The starting design is a minibinder of 63 residues, folded into three helices that lie against a DUF497-containing protein from the Microgenomates group. The target sequence may represent just one domain of that protein.

Target: MDTPDLVSDVEGFDWDEGNKEKNWIKHGVHWKESEEIFNDEPVYFLDQKHSVDEERIRVHGTTLKGRLLAMIFTVRQQRIRVISVRDQNKKERVRYKAYINSLKDNHEKTKKT

Starting design: NEEDVLKAIYEIFSLIEEAFRKNGISSEKVRQVLSLIFKLWKKKGYSLEEILFRLEAQYEYLQ

Predicted structure:
């Protein structure tokens, strides 16, 4: 019986100086912050209307210091390649916090019942 | 038990992969991301039940 870990190992992230610098200059997001959001409560979205970029995945998450980020990434050669990352806007923060609360509400609902 | 939870994790992995595949993202890439997330959650100390809970929430949110 195969487990998810037996098929392939994602080695980590595909960084170069270009994409580290781009996101830092444009949005003030350090490359380490980008990695951090996968360690907490990431939420993935199905990207729609991507004509030729079917392999891009959108994720919202939280850094260790509580910064809320929105990221688009892909997987290349078993590594996550960050395409863009920025602070969540107001609408995204509302939606992300609602997701986080739904995790708590589900837990609370079990206790009530 | 642990075996039943693991089976449920595999089932929800398949459902998530299918949802992404229907939207043009290959099962291979999704599986690689799910494997990474699984490893990170285990390293953080989440139990298999906590992992399953989060995967189910992800799937519902994808809807």

Every structure and outcome here is an in silico prediction, computed by a model and never measured.

The binder's first helix rests Tyr10 against target Pro4, and Phe20 against target Phe45 and Leu46. Its second helix brings Val33 and Ile37 to target Tyr44, and Leu36 to target Val10, while binder Lys29 and Lys44 form salt bridges with target Glu55 and Asp40. Along the third helix, Arg54 pairs with target Glu41, Gln58 hydrogen bonds to the backbone of target Tyr44, and Tyr61 lies among target Val43, Phe45, Arg95 and Tyr99.

Each variant carries one or two replacements in the binder and is compared with the working design, the best so far.

The Leu36Tyr variant should bind the target more tightly than the starting design. In the second helix, leucine reaches only target Val10, whereas tyrosine also meets target Phe13, Phe38 and Ile80. The larger ring probably fills a hydrophobic patch that leucine leaves partly uncovered. This variant becomes the working design.

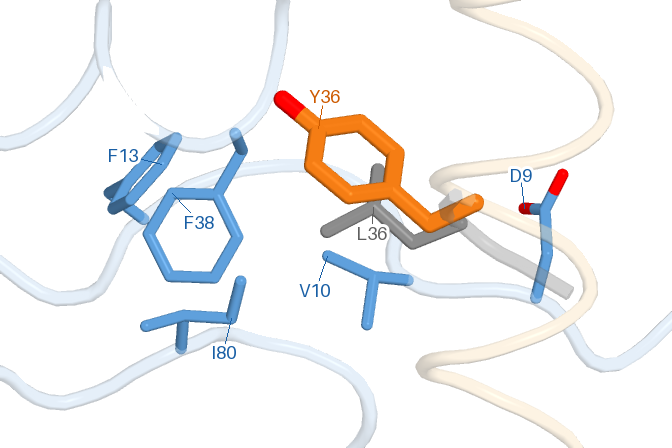
Leu36Tyr beside target Val10, Phe13, Phe38 and Ile80, with the old side chain gray, the new one orange and target residues blue. Dashes in these pictures mark polar contacts in a single prediction; the text follows the consensus of the predictions, so the two can differ.

With Phe20Tyr and Tyr46Phe in place, predicted binding is weaker than for the working design. One ring gains a hydroxyl and the other loses one. Residue 20 keeps target Phe45 and Leu46 but leaves Tyr44, while residue 46, in a loop, gives up its hydrogen bond to target Glu41. Either loss could matter, and the pair is dropped.

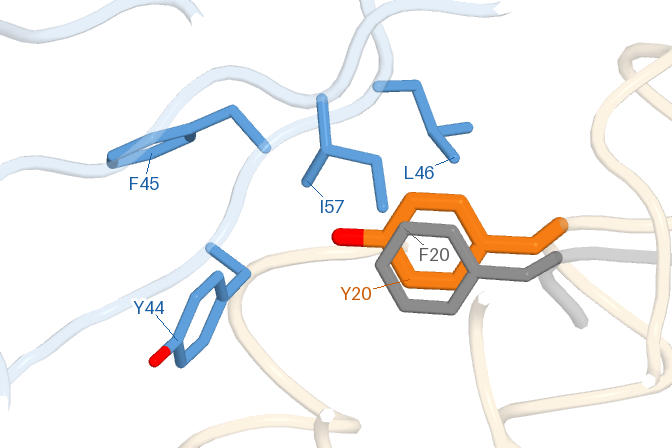
Phe20Tyr near target Tyr44, Phe45 and Leu46.

Glu50Gln leaves the binder's predicted hold on the target as it was. In the third helix, a hydrogen bond to target His107 gives way to simple contact with the same residue. That bond seems to contribute little, and the working design keeps Glu50.

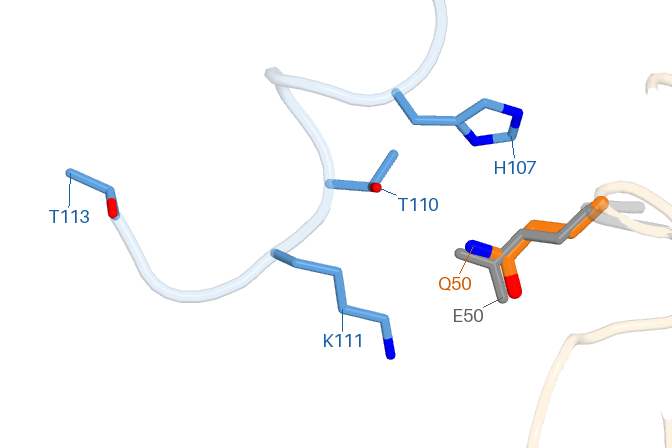
Glu50Gln near target His107 and Lys111.

The Tyr10Glu variant should bind about as well as the working design. Tyrosine lies against target Thr3 and Pro4 and hydrogen bonds to the Thr3 backbone, while glutamate finds no lasting partner. Chain ends are often mobile, which may explain why contacts with the target's N-terminus are dispensable. Tyr10 stays.

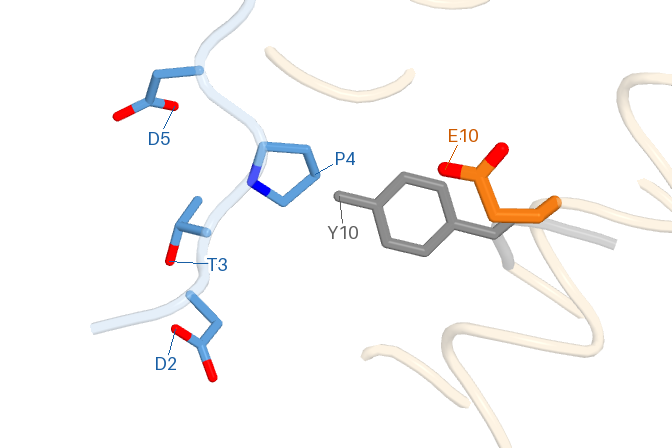
Tyr10Glu beside target Thr3 and Pro4.

With Phe20Val and Ile25Val in place, modelled binding is much weaker, and neither is kept. Val20 retains target Leu46 but cannot reach Tyr44 or Phe45. Val25, in the loop after the first helix, trades target Ile57 for Leu46 and Glu55. Shrinking both side chains probably leaves this hydrophobic surface poorly covered, though we cannot divide the cost between them.

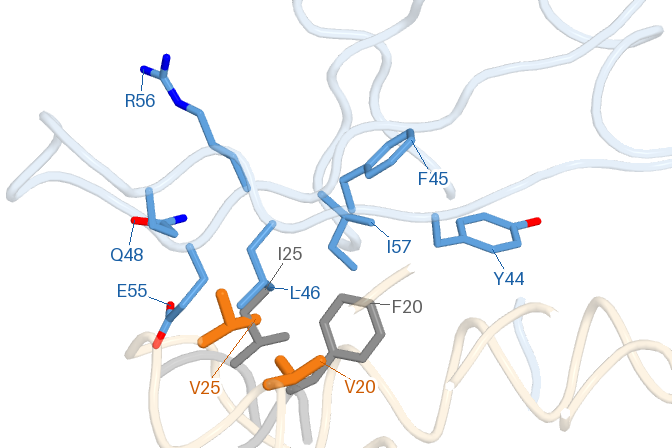
Phe20Val and Ile25Val among target Tyr44, Phe45, Leu46, Glu55 and Ile57.

Val33Ile with Gln58Glu leaves the predicted hold far looser, so the pair is set aside. Ile33 keeps target Tyr44 and Phe73 and adds Val75. Glu58 still bonds to the backbone of target Tyr44 and gains a bond to Tyr99, but loses Val43. These contacts do not explain so large a drop. Crowding at 33 or a partly buried charge at 58 might be responsible.

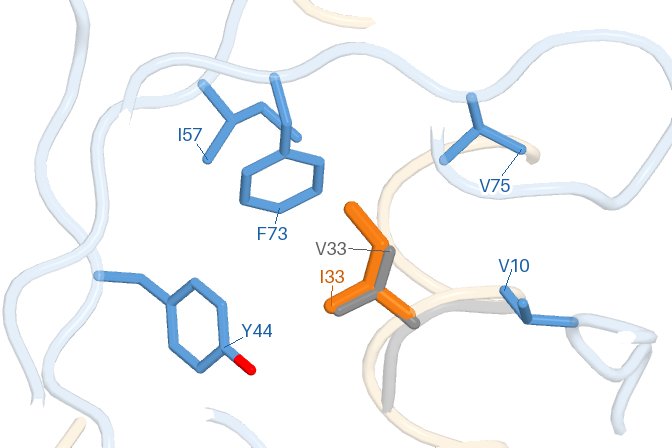
Val33Ile beside target Tyr44, Phe73 and Val75.

The Val33Tyr and Glu49Asn variant should bind less tightly than the working design, and is also discarded. Tyr33 stays against target Tyr44 but exchanges Phe73 for Ile57. Asn49, in the third helix, loses only a glancing contact with target Lys111. A poor fit for the bulky ring is plausible, although the replacements are not tested separately.

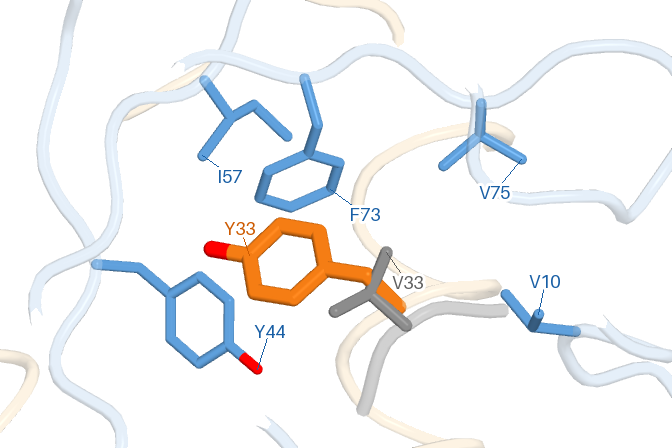
Val33Tyr among target Tyr44, Ile57 and Phe73.

With Ile37Ala in place, predicted binding is about the same. Even alanine's methyl group reaches target Tyr44, so the rest of the isoleucine apparently adds little. The working design is unchanged.

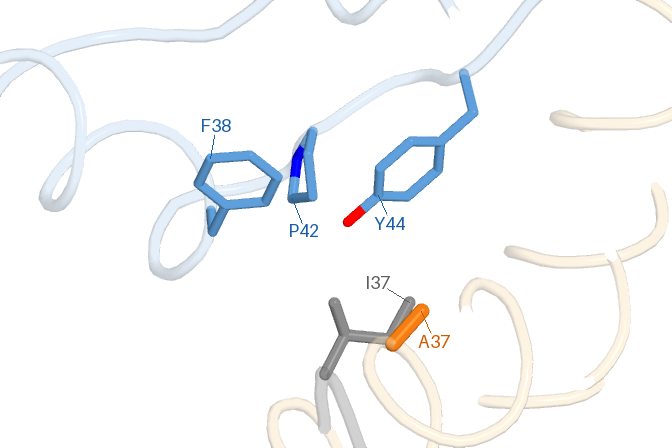
Ile37Ala near target Phe38, Pro42 and Tyr44.

Glu3Gln leaves the modelled hold where it was and is not adopted. Glutamate, near the start of the first helix, touches target Met1, and glutamine makes no persistent contact. Again the target's N-terminus seems to offer little.

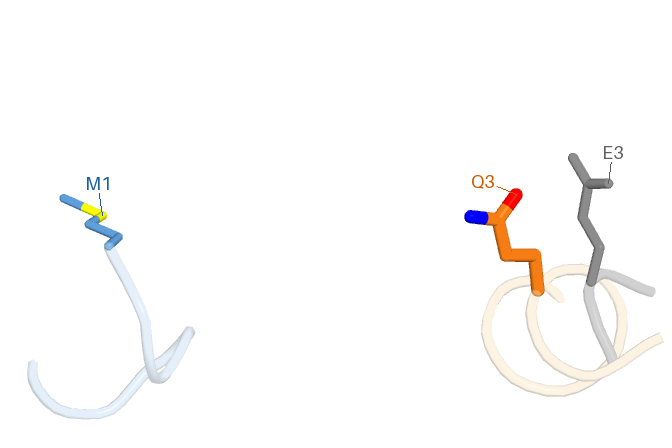
Glu3Gln near target Met1.

The Glu3Arg and Glu49Asp variant should bind as well as the working design. Arg3 loses target Met1, and the shorter Asp49 no longer brushes target Lys111. That even a charge reversal is tolerated suggests these positions lie outside the main interface. Both glutamates remain.

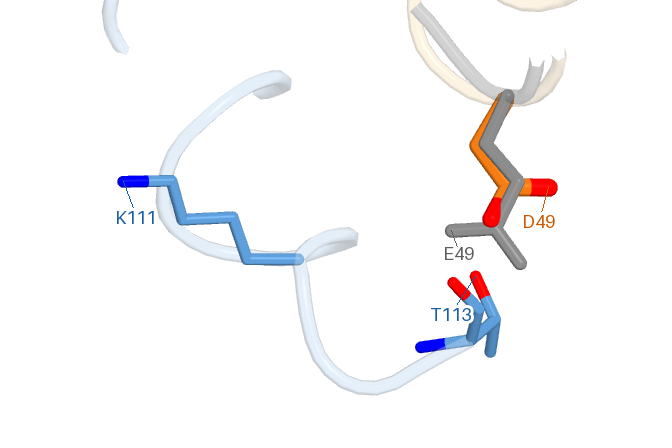
Glu49Asp near target Lys111 and Thr113.

With Lys7Trp and Asn23Met in place, computed binding is essentially unchanged, and neither is carried forward. In the first helix, Lys7 grazes target Met1, while tryptophan settles against nothing. Met23 meets target Leu46 just as asparagine does. Added hydrophobic bulk seems of little use when it finds no new surface to cover.

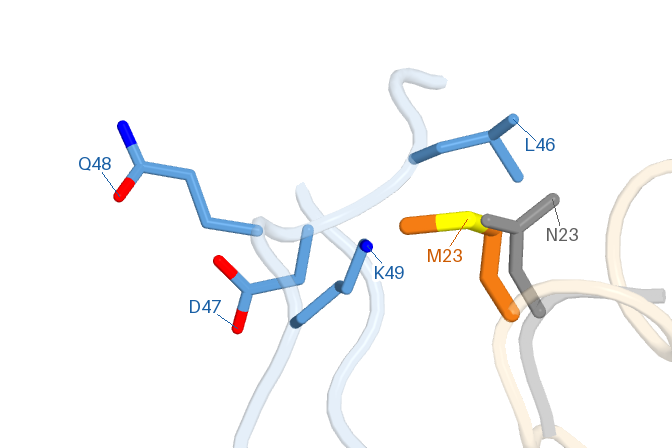
Asn23Met beside target Leu46 and Gln48.

Gln32Met with Tyr61Phe leaves the predicted hold tighter, and both enter the working design. Met32, in the second helix, keeps target Ser8 and Gln78 and adds Asp9. Phe61 loses the hydrogen bond to target Arg95 but still sits among Val43, Phe45, Arg95 and Tyr99. Both side chains become less polar and may shed water more easily on binding, though neither can be credited alone.

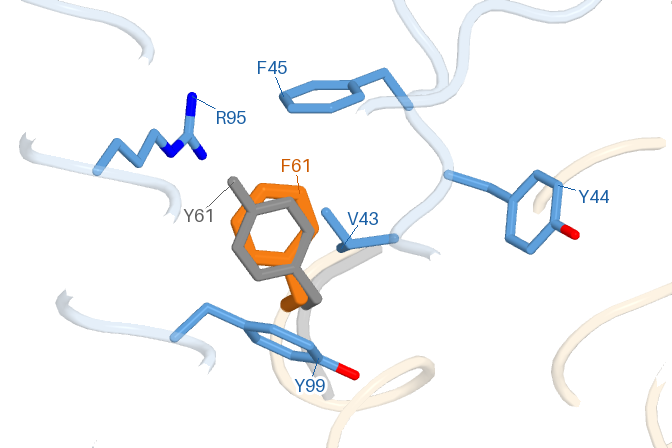
Tyr61Phe among target Val43, Phe45, Arg95 and Tyr99.

The Phe20Tyr variant, now without a second replacement, should bind about as well as the working design. The ring keeps target Phe45 and Leu46, loses Tyr44 and gains a hydrogen bond to the Phe45 backbone. Since tyrosine is tolerated here, Tyr46Phe becomes the likelier cause of the earlier setback, although the background has changed. Phe20 stays.

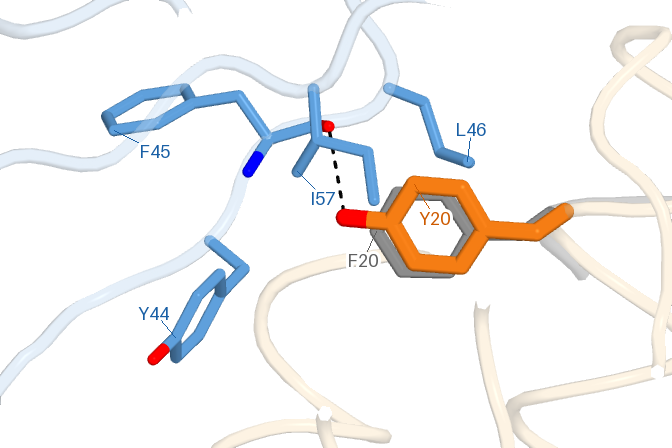
Phe20Tyr beside target Tyr44, Phe45 and Leu46.

With Lys7Glu and Gln58Ile in place, binding is predicted to weaken, so the pair is dropped. Neither residue at 7 has a regular target partner. Ile58 still touches target Tyr44, but its side chain cannot hydrogen bond, and the bonds to the Tyr44 backbone and Tyr99 disappear, along with the Val43 contact. This points toward position 58 without isolating it.

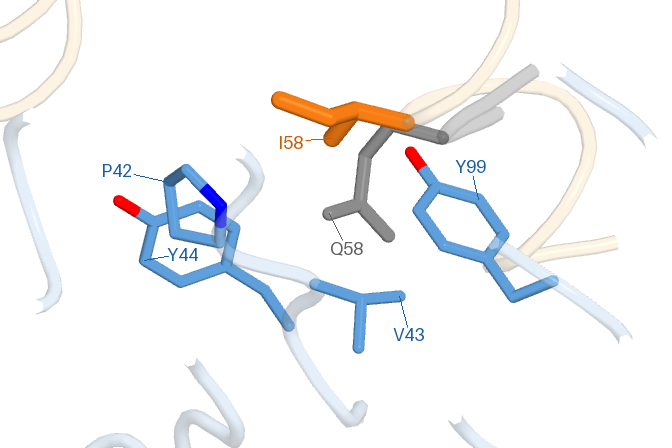
Gln58Ile near target Val43, Tyr44 and Tyr99.

Gly24Gln with Tyr36Leu leaves the modelled hold looser, and neither is retained. Gln24, in the loop, only skims target His50 and Glu55. Leu36 keeps target Val10 and Phe38 but loses Ile80. The result agrees with the earlier gain from tyrosine, although removing a flexible loop glycine could also contribute.

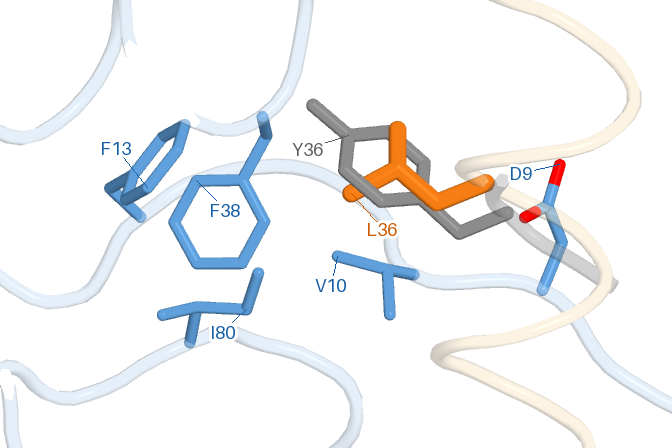
Tyr36Leu beside target Val10, Phe38 and Ile80.

The Tyr36Lys and Arg54Leu variant should bind far less tightly than the working design, and is rejected. Lys36 loses target Val10 and brings a charge to hydrophobic Phe38 and Ile80. Leu54 keeps target Leu103 but forfeits the salt bridge to Glu41. Putting a charge into a nonpolar patch and removing one from an ion pair could both be costly.

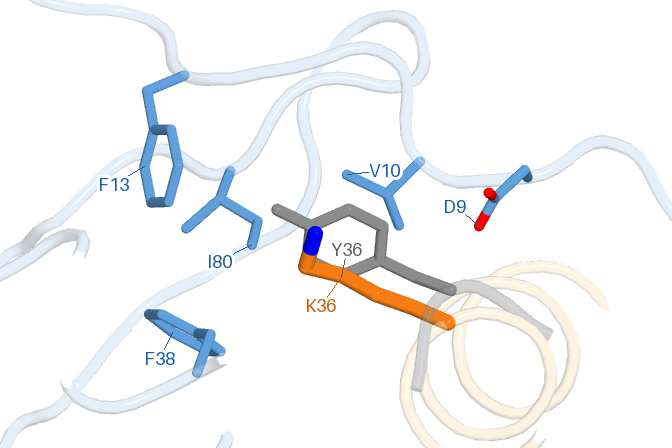
Tyr36Lys near target Val10, Phe38 and Ile80.

With Ile37Gln and Phe53His in place, predicted binding is stronger, and both join the working design. Where Ile37 simply touches target Tyr44, glutamine hydrogen bonds to it and to the backbone of target Phe38, and also meets Pro42. His53, in the third helix, keeps target Leu103, bonds to its backbone and reaches Asn106. Both seem to satisfy polar groups that the hydrophobic side chains cannot, but their separate shares are unknown.

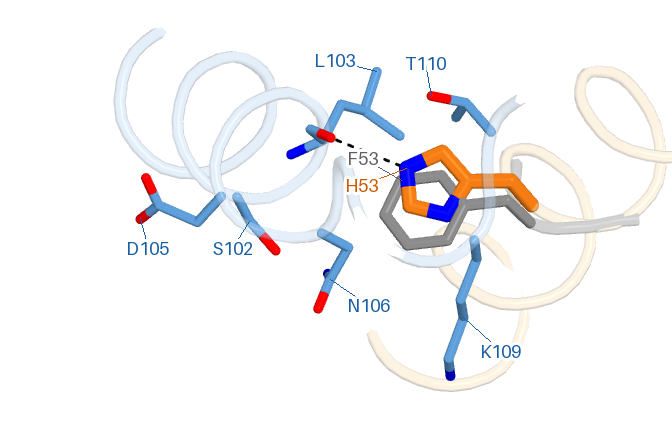
Phe53His beside target Leu103 and Asn106.

Tyr10Leu with Tyr46Lys leaves the predicted hold unchanged, and the tyrosines stay. Residue 10 shifts from target Pro4 to Leu6. Lys46 turns the hydrogen bond with target Glu41 into a salt bridge. Set beside the phenylalanine variant, this suggests that a partner for Glu41 matters more at 46 than a ring does.

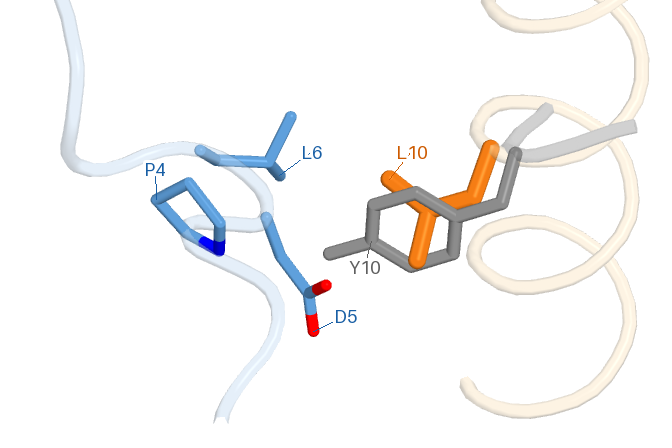
Tyr10Leu near target Pro4 and Leu6.

The Gly24Ser and Met32Val variant should bind about as well as the working design, so it is not adopted. Ser24, like glycine, only grazes target Glu55. Val32 keeps target Asp9 and Gln78 and adds Val10 and Val75, with no net benefit. Position 32 apparently accepts either nonpolar side chain.

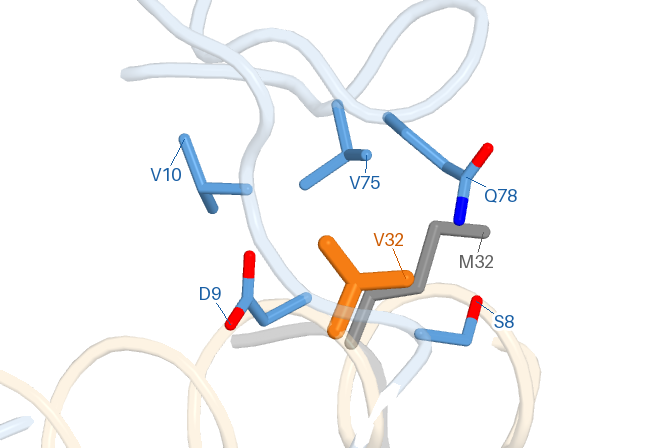
Met32Val among target Asp9, Val10, Val75 and Gln78.

The best design overall carries Gln32Met, Leu36Tyr, Ile37Gln, Phe53His and Tyr61Phe. It is predicted to bind far more tightly than the starting design, and its interface is modelled with confidence.

Final design: NEEDVLKAIYEIFSLIEEAFRKNGISSEKVRMVLSYQFKLWKKKGYSLEEILHRLEAQYEFLQ

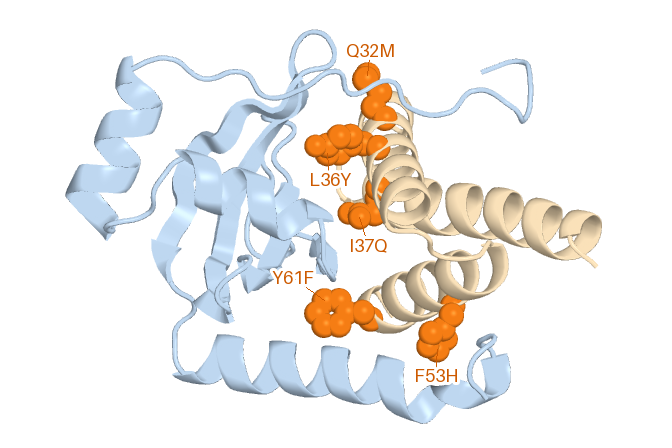
The final complex, with the target pale blue, the binder pale orange and the side chains that differ from the start as orange spheres.

For this target, the predictions favor well-fitted hydrophobic contacts bordered by specific polar ones. The clearest preference is for tyrosine at binder position 36, covering target Val10, Phe38 and Ile80. Position 20 takes phenylalanine or tyrosine against target Phe45 and Leu46, and Ile25 covers target Ile57. Val33 suits the space by target Tyr44 and Phe73, while the favored pairing at 32 and 61 is a nonpolar side chain with a phenylalanine that lies against target Val43, Phe45 and Tyr99.

The favored polar residues are Gln58 at the backbone of target Tyr44, Arg54 and either tyrosine or lysine at 46 facing target Glu41, and Gln37 together with His53, which bond to the target backbone at Phe38 and Leu103. Binder positions 3, 7, 10, 23, 49 and 50 appear tolerant of the replacements tried.

The predictions argue against shrinking 20 and 25 together, enlarging 33, putting leucine or lysine at 36, replacing Gln58 with glutamate or isoleucine, and depriving target Glu41 of its partners. Most of these warnings come from paired replacements, so they are less certain than the preference for Tyr36.